The target is a PqqD family protein from Actinomycetota.

Target sequence: MSEREGPGPEPGLNTRVKRLAGIAWRIVDEEAVLVNVKQDEVIHLDPVGSFIWSKMDGQAPMQEIADAVVEEFEVDLETALEDALVFARRLLEQGAAEVVELE

Starting nanobody sequence: EVQLVESGGGLVQAGGSLRLSCVASGIGSDLDSMAWYRQPPGNERDWVATIGRYLTMYADSVKGRFTVSRDNAKNTLYLQMNSLEPEDTATYYCWDIRRKIWGQGTLVTVSS

In silico complex, binder last:
Amino acid sequence: MSEREGPGPEPGLNTRVKRLAGIAWRIVDEEAVLVNVKQDEVIHLDPVGSFIWSKMDGQAPMQEIADAVVEEFEVDLETALEDALVFARRLLEQGAAEVVELE
Amino acid sequence: EVQLVESGGGLVQAGGSLRLSCVASGIGSDLDSMAWYRQPPGNERDWVATIGRYLTMYADSVKGRFTVSRDNAKNTLYLQMNSLEPEDTATYYCWDIRRKIWGQGTLVTVSS
Repeated sequence: MSEREGPGPEPGLNTRVKRLAGIAWRIVDEEAVLVNVKQDEVIHLDPVGSFIWSKMDGQAPMQEIADAVVEEFEVDLETALEDALVFARRLLEQGAAEVVELE
Repeated sequence: EVQLVESGGGLVQAGGSLRLSCVASGIGSDLDSMAWYRQPPGNERDWVATIGRYLTMYADSVKGRFTVSRDNAKNTLYLQMNSLEPEDTATYYCWDIRRKIWGQGTLVTVSS
């Protein structure tokens, strides 16, 4: 039997995701380490993941974050969008971020 | 239908190395974003590593010891495991993120 696939929505182009306040983090040499103290979990991010994390303020939809990745890392848009969505999904599953609902 | 098959598991001494493979097969089976998970005996399945097109992410417990990689020409996902510890003992599964498909698993046992 498969494990639970995750309770939250699948992030898409128009999804806005916000870093949770309870996540401590620091960046060393362009790589962030995220610490979820309440769940005793730690995640290491590469430079691309760290950049995406820095943009997850609940205001920018994933499309805008992907556009920023294209400019910063000179990768094509499909790569940037795929990686941004993969990253967001991992963080939502880990409880490090949340989807922001707009009114 | 796409299928994922892991291999490369086995019994290894602490401090040793193993390389796991996950081969995708079937029509439309080209690999894209993938992950490795592991399930220690009697425990829940834990996330190990994720590989996107440019992105990689690792759990703290494996960072610096494990490396995820992909060879698209061979349609194969790899997990290179170095400096193995008894706590790494688990069944390892590959996960296709978009297709939401698990492999069947390969057992890794690390002896002290």

All structures and outcomes here are computed predictions, and none comes from an assay.

Predicted annotation for Y58R: strongly affinity-reducing. In the binder's CDR2, Arg58 keeps the backbone hydrogen bond that Tyr58 makes with target His44, so the local contact does not explain the drop. The cost may be indirect: binder Arg53 loses its salt bridge to target Glu78, and binder Tyr54 moves from target Val48 toward Thr79.

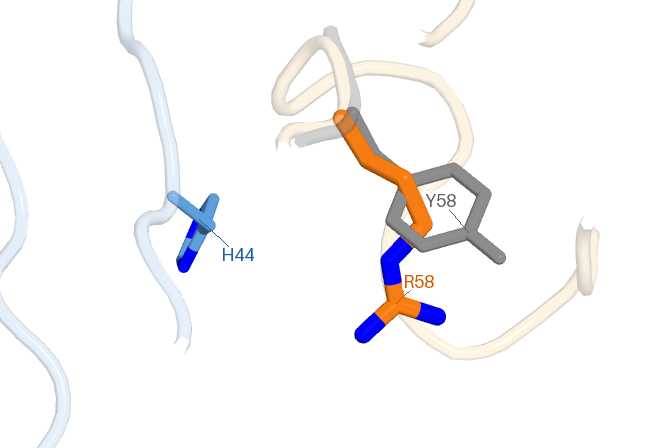
Y58R beside target His44, with the old side chain in gray, the new one in orange and target residues in blue. These views use one predicted model apiece and draw its polar contacts as dashes; the text goes by what most predictions agree on, which may be fewer bonds.

Against the baseline, still the starting design, Y58N+I97R is predicted to give a much poorer binder. The model cannot place this variant reliably, so its contacts are unknown. Ile97 in CDR3 had rested against target Val86, a nonpolar partner that may suit arginine poorly, but either swap could be responsible.

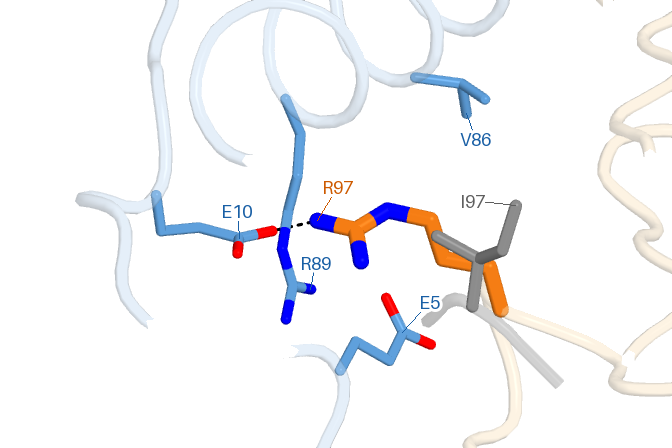
I97R with target Glu5, Glu10, Val86 and Arg89.

In this model, T56E+R98N appears to leave binding about the same. In CDR2, Glu56 keeps a backbone hydrogen bond to target Asp46 but loses the side-chain bond of Thr56, and binder Tyr58 loses its bond to target His44. In CDR3, Asn98 hydrogen-bonds to target Glu82, which Arg98 only grazed. The gain and losses may offset each other.

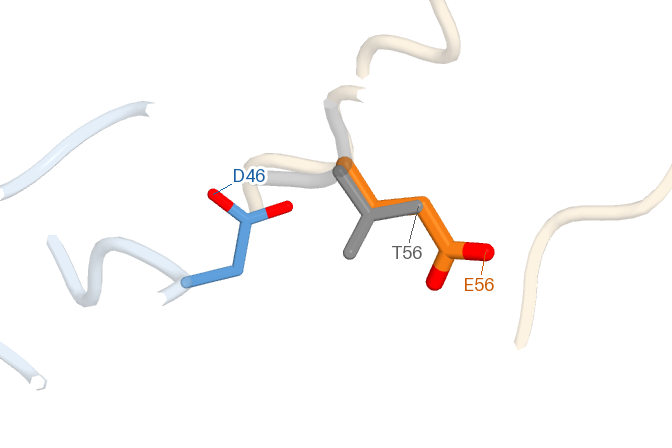
T56E beside target Asp46.

Predicted annotation for I97V: strongly affinity-reducing. Valine is one carbon shorter but still meets target Val86. Elsewhere, binder Arg53 loses its salt bridge to target Glu78 and binder Tyr54 leaves target Phe73, suggesting that a small CDR3 change can unsettle CDR2.

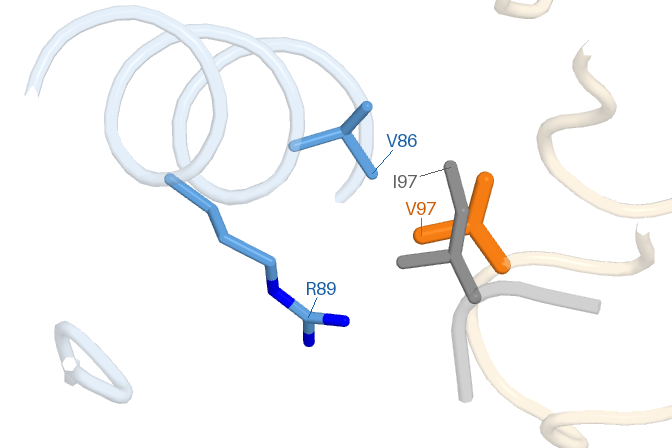
I97V with target Val86 and Arg89.

Against the baseline, W95F is predicted to leave binding essentially unchanged. Trp95 in CDR3 lies against target Glu5, whereas the smaller Phe95 only brushes target Arg89. The Glu5 contact therefore seems to contribute little, and the baseline keeps Trp95.

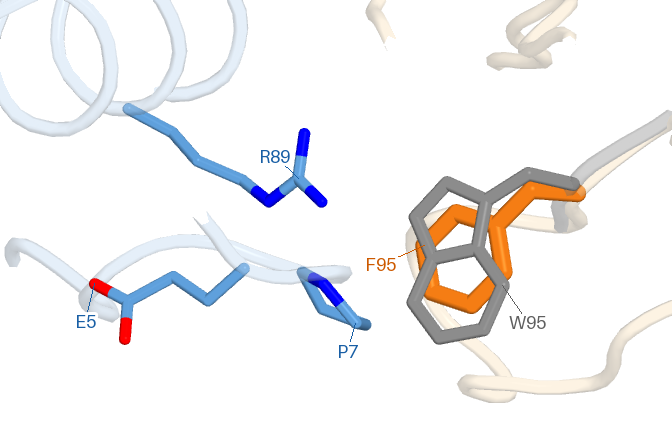
W95F with target Glu5, Pro7 and Arg89.

In this model, Y54D+R98K appears to make binding much worse, and no reliable complex emerges. Tyr54 in CDR2 had sat against target Val48, Phe73 and Val75, while binder Arg98 was marginal to the interface. Putting a charge on that hydrophobic patch is the likelier cause, although this variant does not separate the swaps.

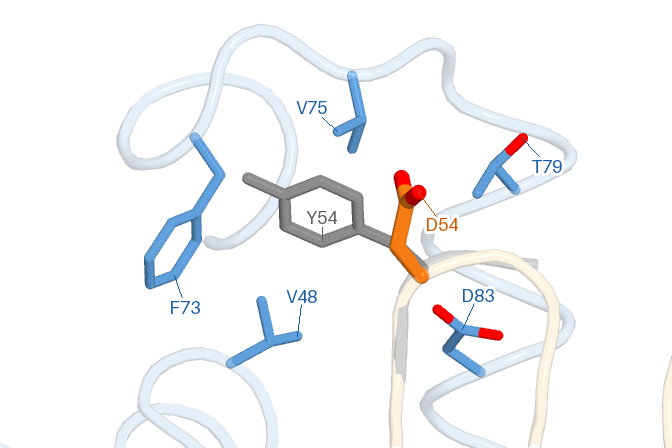
Y54D with target Val48, Phe73, Val75, Thr79 and Asp83.

Predicted annotation for Y54V+L55I: affinity-reducing. Binder Val54 touches target Val48 and Thr79 but misses Phe73 and Val75, which the ring reached. Binder Ile55 keeps leucine's contacts with target Asp83 and Phe87 and adds Val48. Losing the ring may be the cost, though neither swap is tested alone.

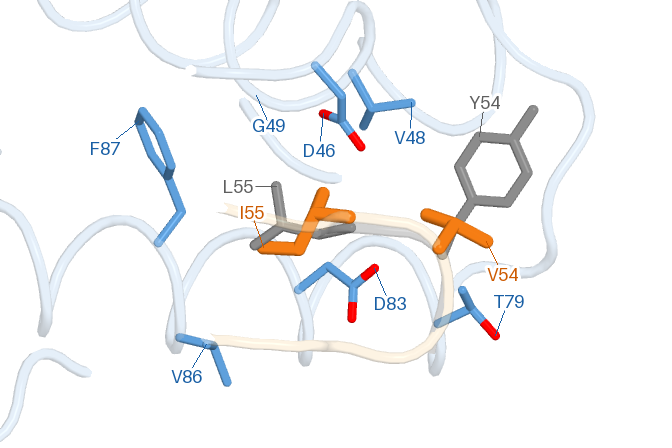
Y54V+L55I with target residues including Val48, Thr79, Asp83 and Phe87.

Against the baseline, Y54L+Y58R is predicted to give a poorer binder. Binder Leu54 contacts target Val48, Val75, Thr79 and Asp83 but not Phe73, and binder Arg58 keeps the backbone bond to target His44. The drop is smaller than with Y58R alone, so it cannot simply be blamed on leucine.

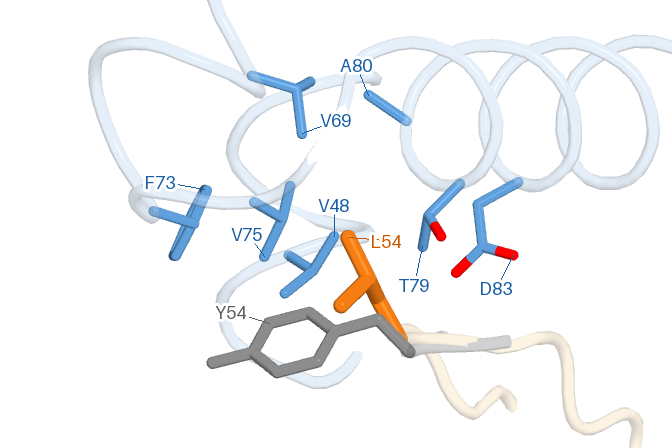
Y54L with target residues including Val48, Phe73, Val75 and Thr79.

In this model, S33A appears to leave the nanobody much worse at binding. Ser33 in CDR1 hydrogen-bonds to target Glu82; alanine has no hydroxyl and rests on target Val86 instead. Binder Arg53 also loses its bridge to target Glu78, and binder Tyr54 leaves target Phe73. The serine may help steady this pose.

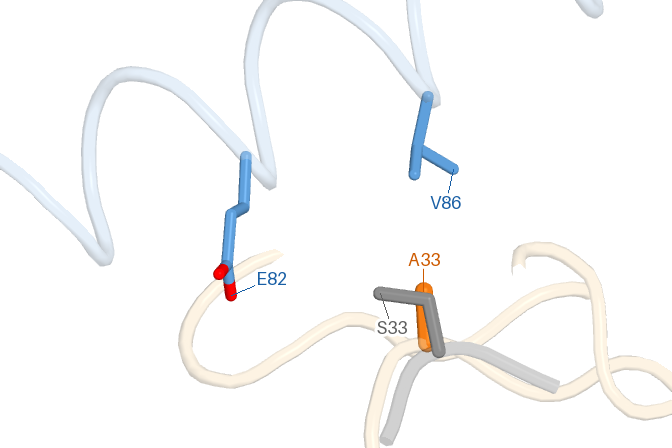
S33A with target Glu82 and Val86.

Predicted annotation for G52L+I97V: affinity-enhancing. Gly52 in CDR2 hardly reaches target Asp83, whereas Leu52 lies against both Asp83 and Val86 on the target's helix, and binder Val97 nearly leaves Val86. The pose shifts: binder Arg53 switches its salt bridge from target Glu78 to Glu82, which loses both its bond to binder Ser33 and its unfavorable closeness to binder Asp32. Since I97V alone did badly, the leucine probably drives the gain by filling empty space. Both swaps enter the baseline.

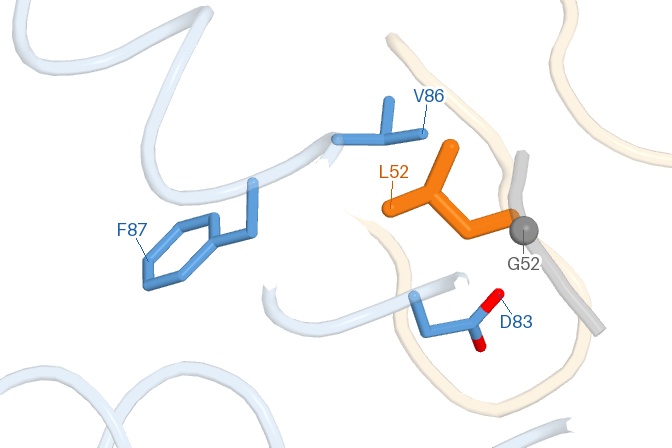
G52L with target Asp83, Val86 and Phe87.

Against the new baseline, Y54W is predicted to give a much poorer binder. In the shifted pose, binder Tyr54 touches target Val75, Thr79 and Ala80 and hydrogen-bonds to Asp76. Tryptophan keeps Val75 and Thr79 but gives up Ala80 and Asp76, perhaps because its larger ring fits poorly.

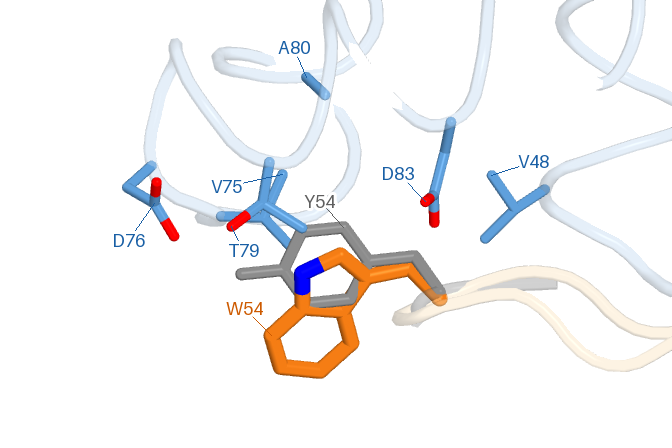
Y54W with target residues including Val75, Asp76, Thr79 and Ala80.

In this model, Y54R appears to weaken binding greatly, leaving no dependable pose. Target Asp76 and Asp83 are nearby, but the surface that binder Tyr54 covered, including target Val75 and Ala80, probably suits a ring better than a flexible, charged chain.

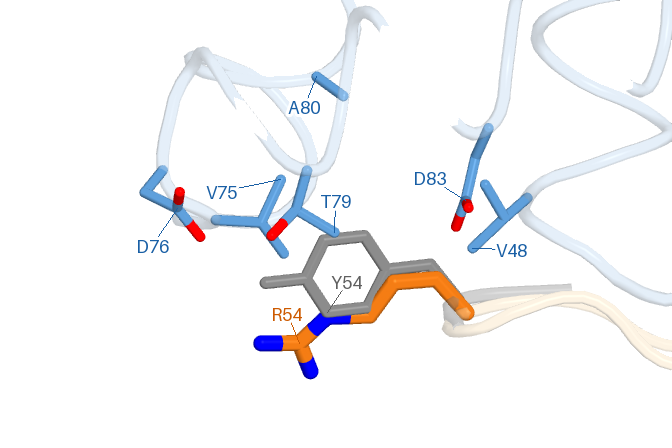
Y54R with target residues including Val75, Asp76, Ala80 and Asp83.

Predicted annotation for L52M+Y54W: strongly affinity-reducing. Binder Met52 adds target Phe87 to leucine's contacts, and binder Trp54 spreads over target Val48, Val69, Phe73, Val75 and Thr79. However, binder Thr56 loses its backbone bonds with target Asp46, and binder Leu55 leaves target Gly49. The extra bulk may displace neighboring CDR2 residues. Y54W also does badly alone, so methionine's share is unclear.

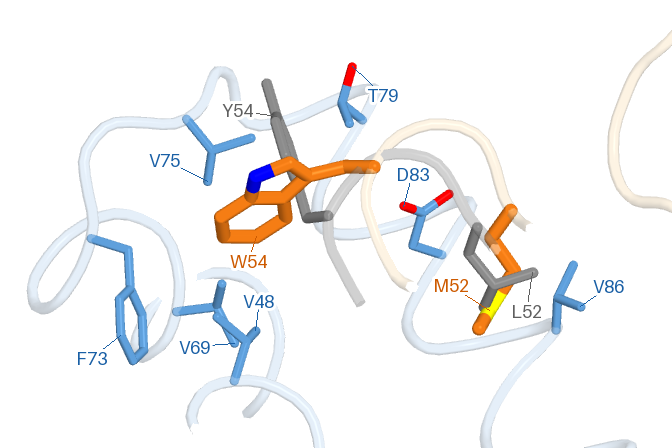
L52M+Y54W with target residues including Val48, Phe73, Asp83 and Val86.

Against the baseline, Y54F is predicted to give a better binder. Without the hydroxyl, the ring gives up its bond to target Asp76 and trades Thr79 and Ala80 for Val48 and Phe73, keeping Val75 and the backbone bond to Asp83. Binder Leu55 also gains a backbone bond to target Asp83. A nonpolar ring of this size seems to match the hydrophobic patch, and Phe54 joins the baseline.

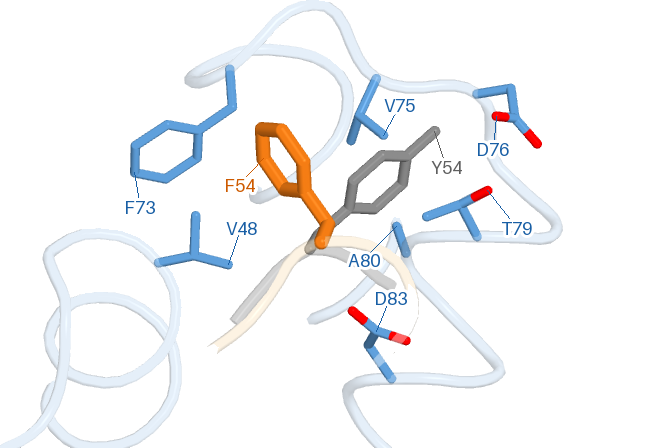
Y54F with target residues including Val48, Phe73, Val75 and Asp76.

In this model, T56D+M57L appears to make binding much worse. Binder Asp56 loses much of threonine's hydrogen bonding to target Asp46 and puts a negative charge beside it. Binder Leu57 keeps target Leu45 and Phe87 but misses Ile43 and Arg90, which the longer methionine reached. Repulsion and lost packing in CDR2 could both contribute.

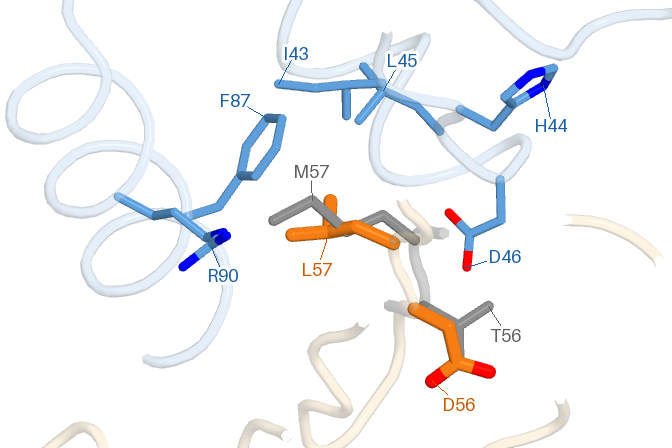
T56D+M57L with target residues including Ile43, Leu45, Asp46, Phe87 and Arg90.

Predicted annotation for R98K: affinity-neutral. Binder Arg98 only skims target Val86, while Lys98 forms a salt bridge with target Glu82. Binder Met57 meanwhile loses target Ile43. The bridge may be worth little or be offset by that loss, and the baseline keeps Arg98.

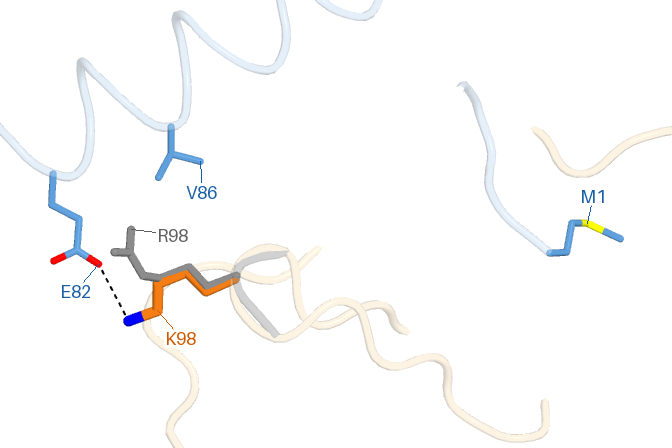
R98K with target Met1, Glu82 and Val86.

Against the baseline, L52G is predicted to give a much poorer binder. Restoring glycine removes the packing against target Asp83 and Val86, and the pose shifts. Binder Arg53 loses its bridge to target Glu82, and binder Thr56 its backbone pairing with target Asp46. This reversal isolates Leu52 as important in this background, and it stays.

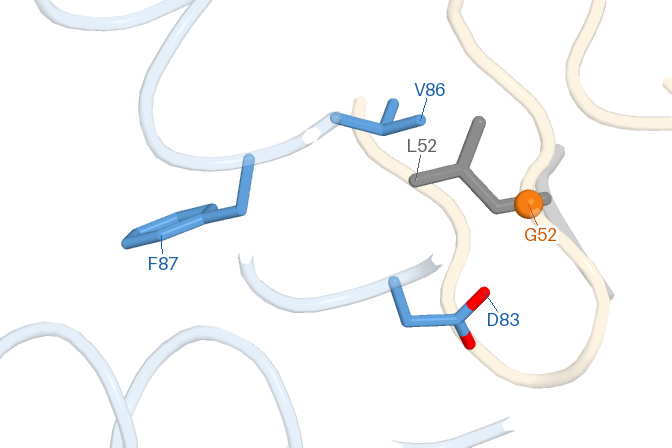
L52G with target Asp83, Val86 and Phe87.

The best design overall is G52L+Y54F+I97V. It is predicted to bind far better than the start, with a confidently modelled interface.

Final sequence: EVQLVESGGGLVQAGGSLRLSCVASGIGSDLDSMAWYRQPPGNERDWVATILRFLTMYADSVKGRFTVSRDNAKNTLYLQMNSLEPEDTATYYCWDVRRKIWGQGTLVTVSS

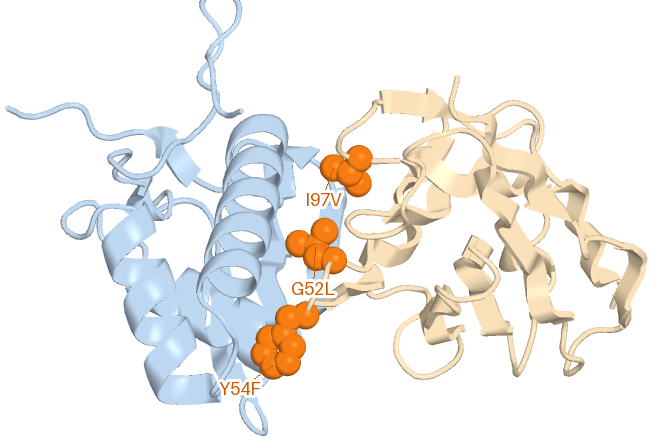
The final complex, with the target in pale blue, the binder in pale orange and side chains that differ from the start as orange spheres.

For this target, the predictions favor an interface carried by the binder's CDR2. Position 52 benefits from leucine against target Asp83 and Val86, and position 54 does best with phenylalanine on target Val48, Phe73 and Val75. Around them, the favored design keeps positive Arg53 for target Glu78 and Glu82, nonpolar Leu55 and Met57 around target Phe87, and neutral, hydrogen-bonding Thr56 at target Asp46. Binder Tyr58 and framework Asp60 pair with the target's backbone at His44 and Val42. These supporting roles rest mostly on modelled contacts rather than isolated swaps.

The predictions argue against glycine at binder position 52, tryptophan or a charge at 54, arginine at 58, and aspartate at 56 combined with leucine at 57. S33A and I97V are each costly in the starting design, and Val97 is favored only alongside Leu52. The swaps tried at binder positions 95 and 98 offer no predicted gain. Added contacts alone are a poor guide: the predictions favor side chains that fill the hydrophobic surface while preserving the backbone hydrogen bonds of CDR2.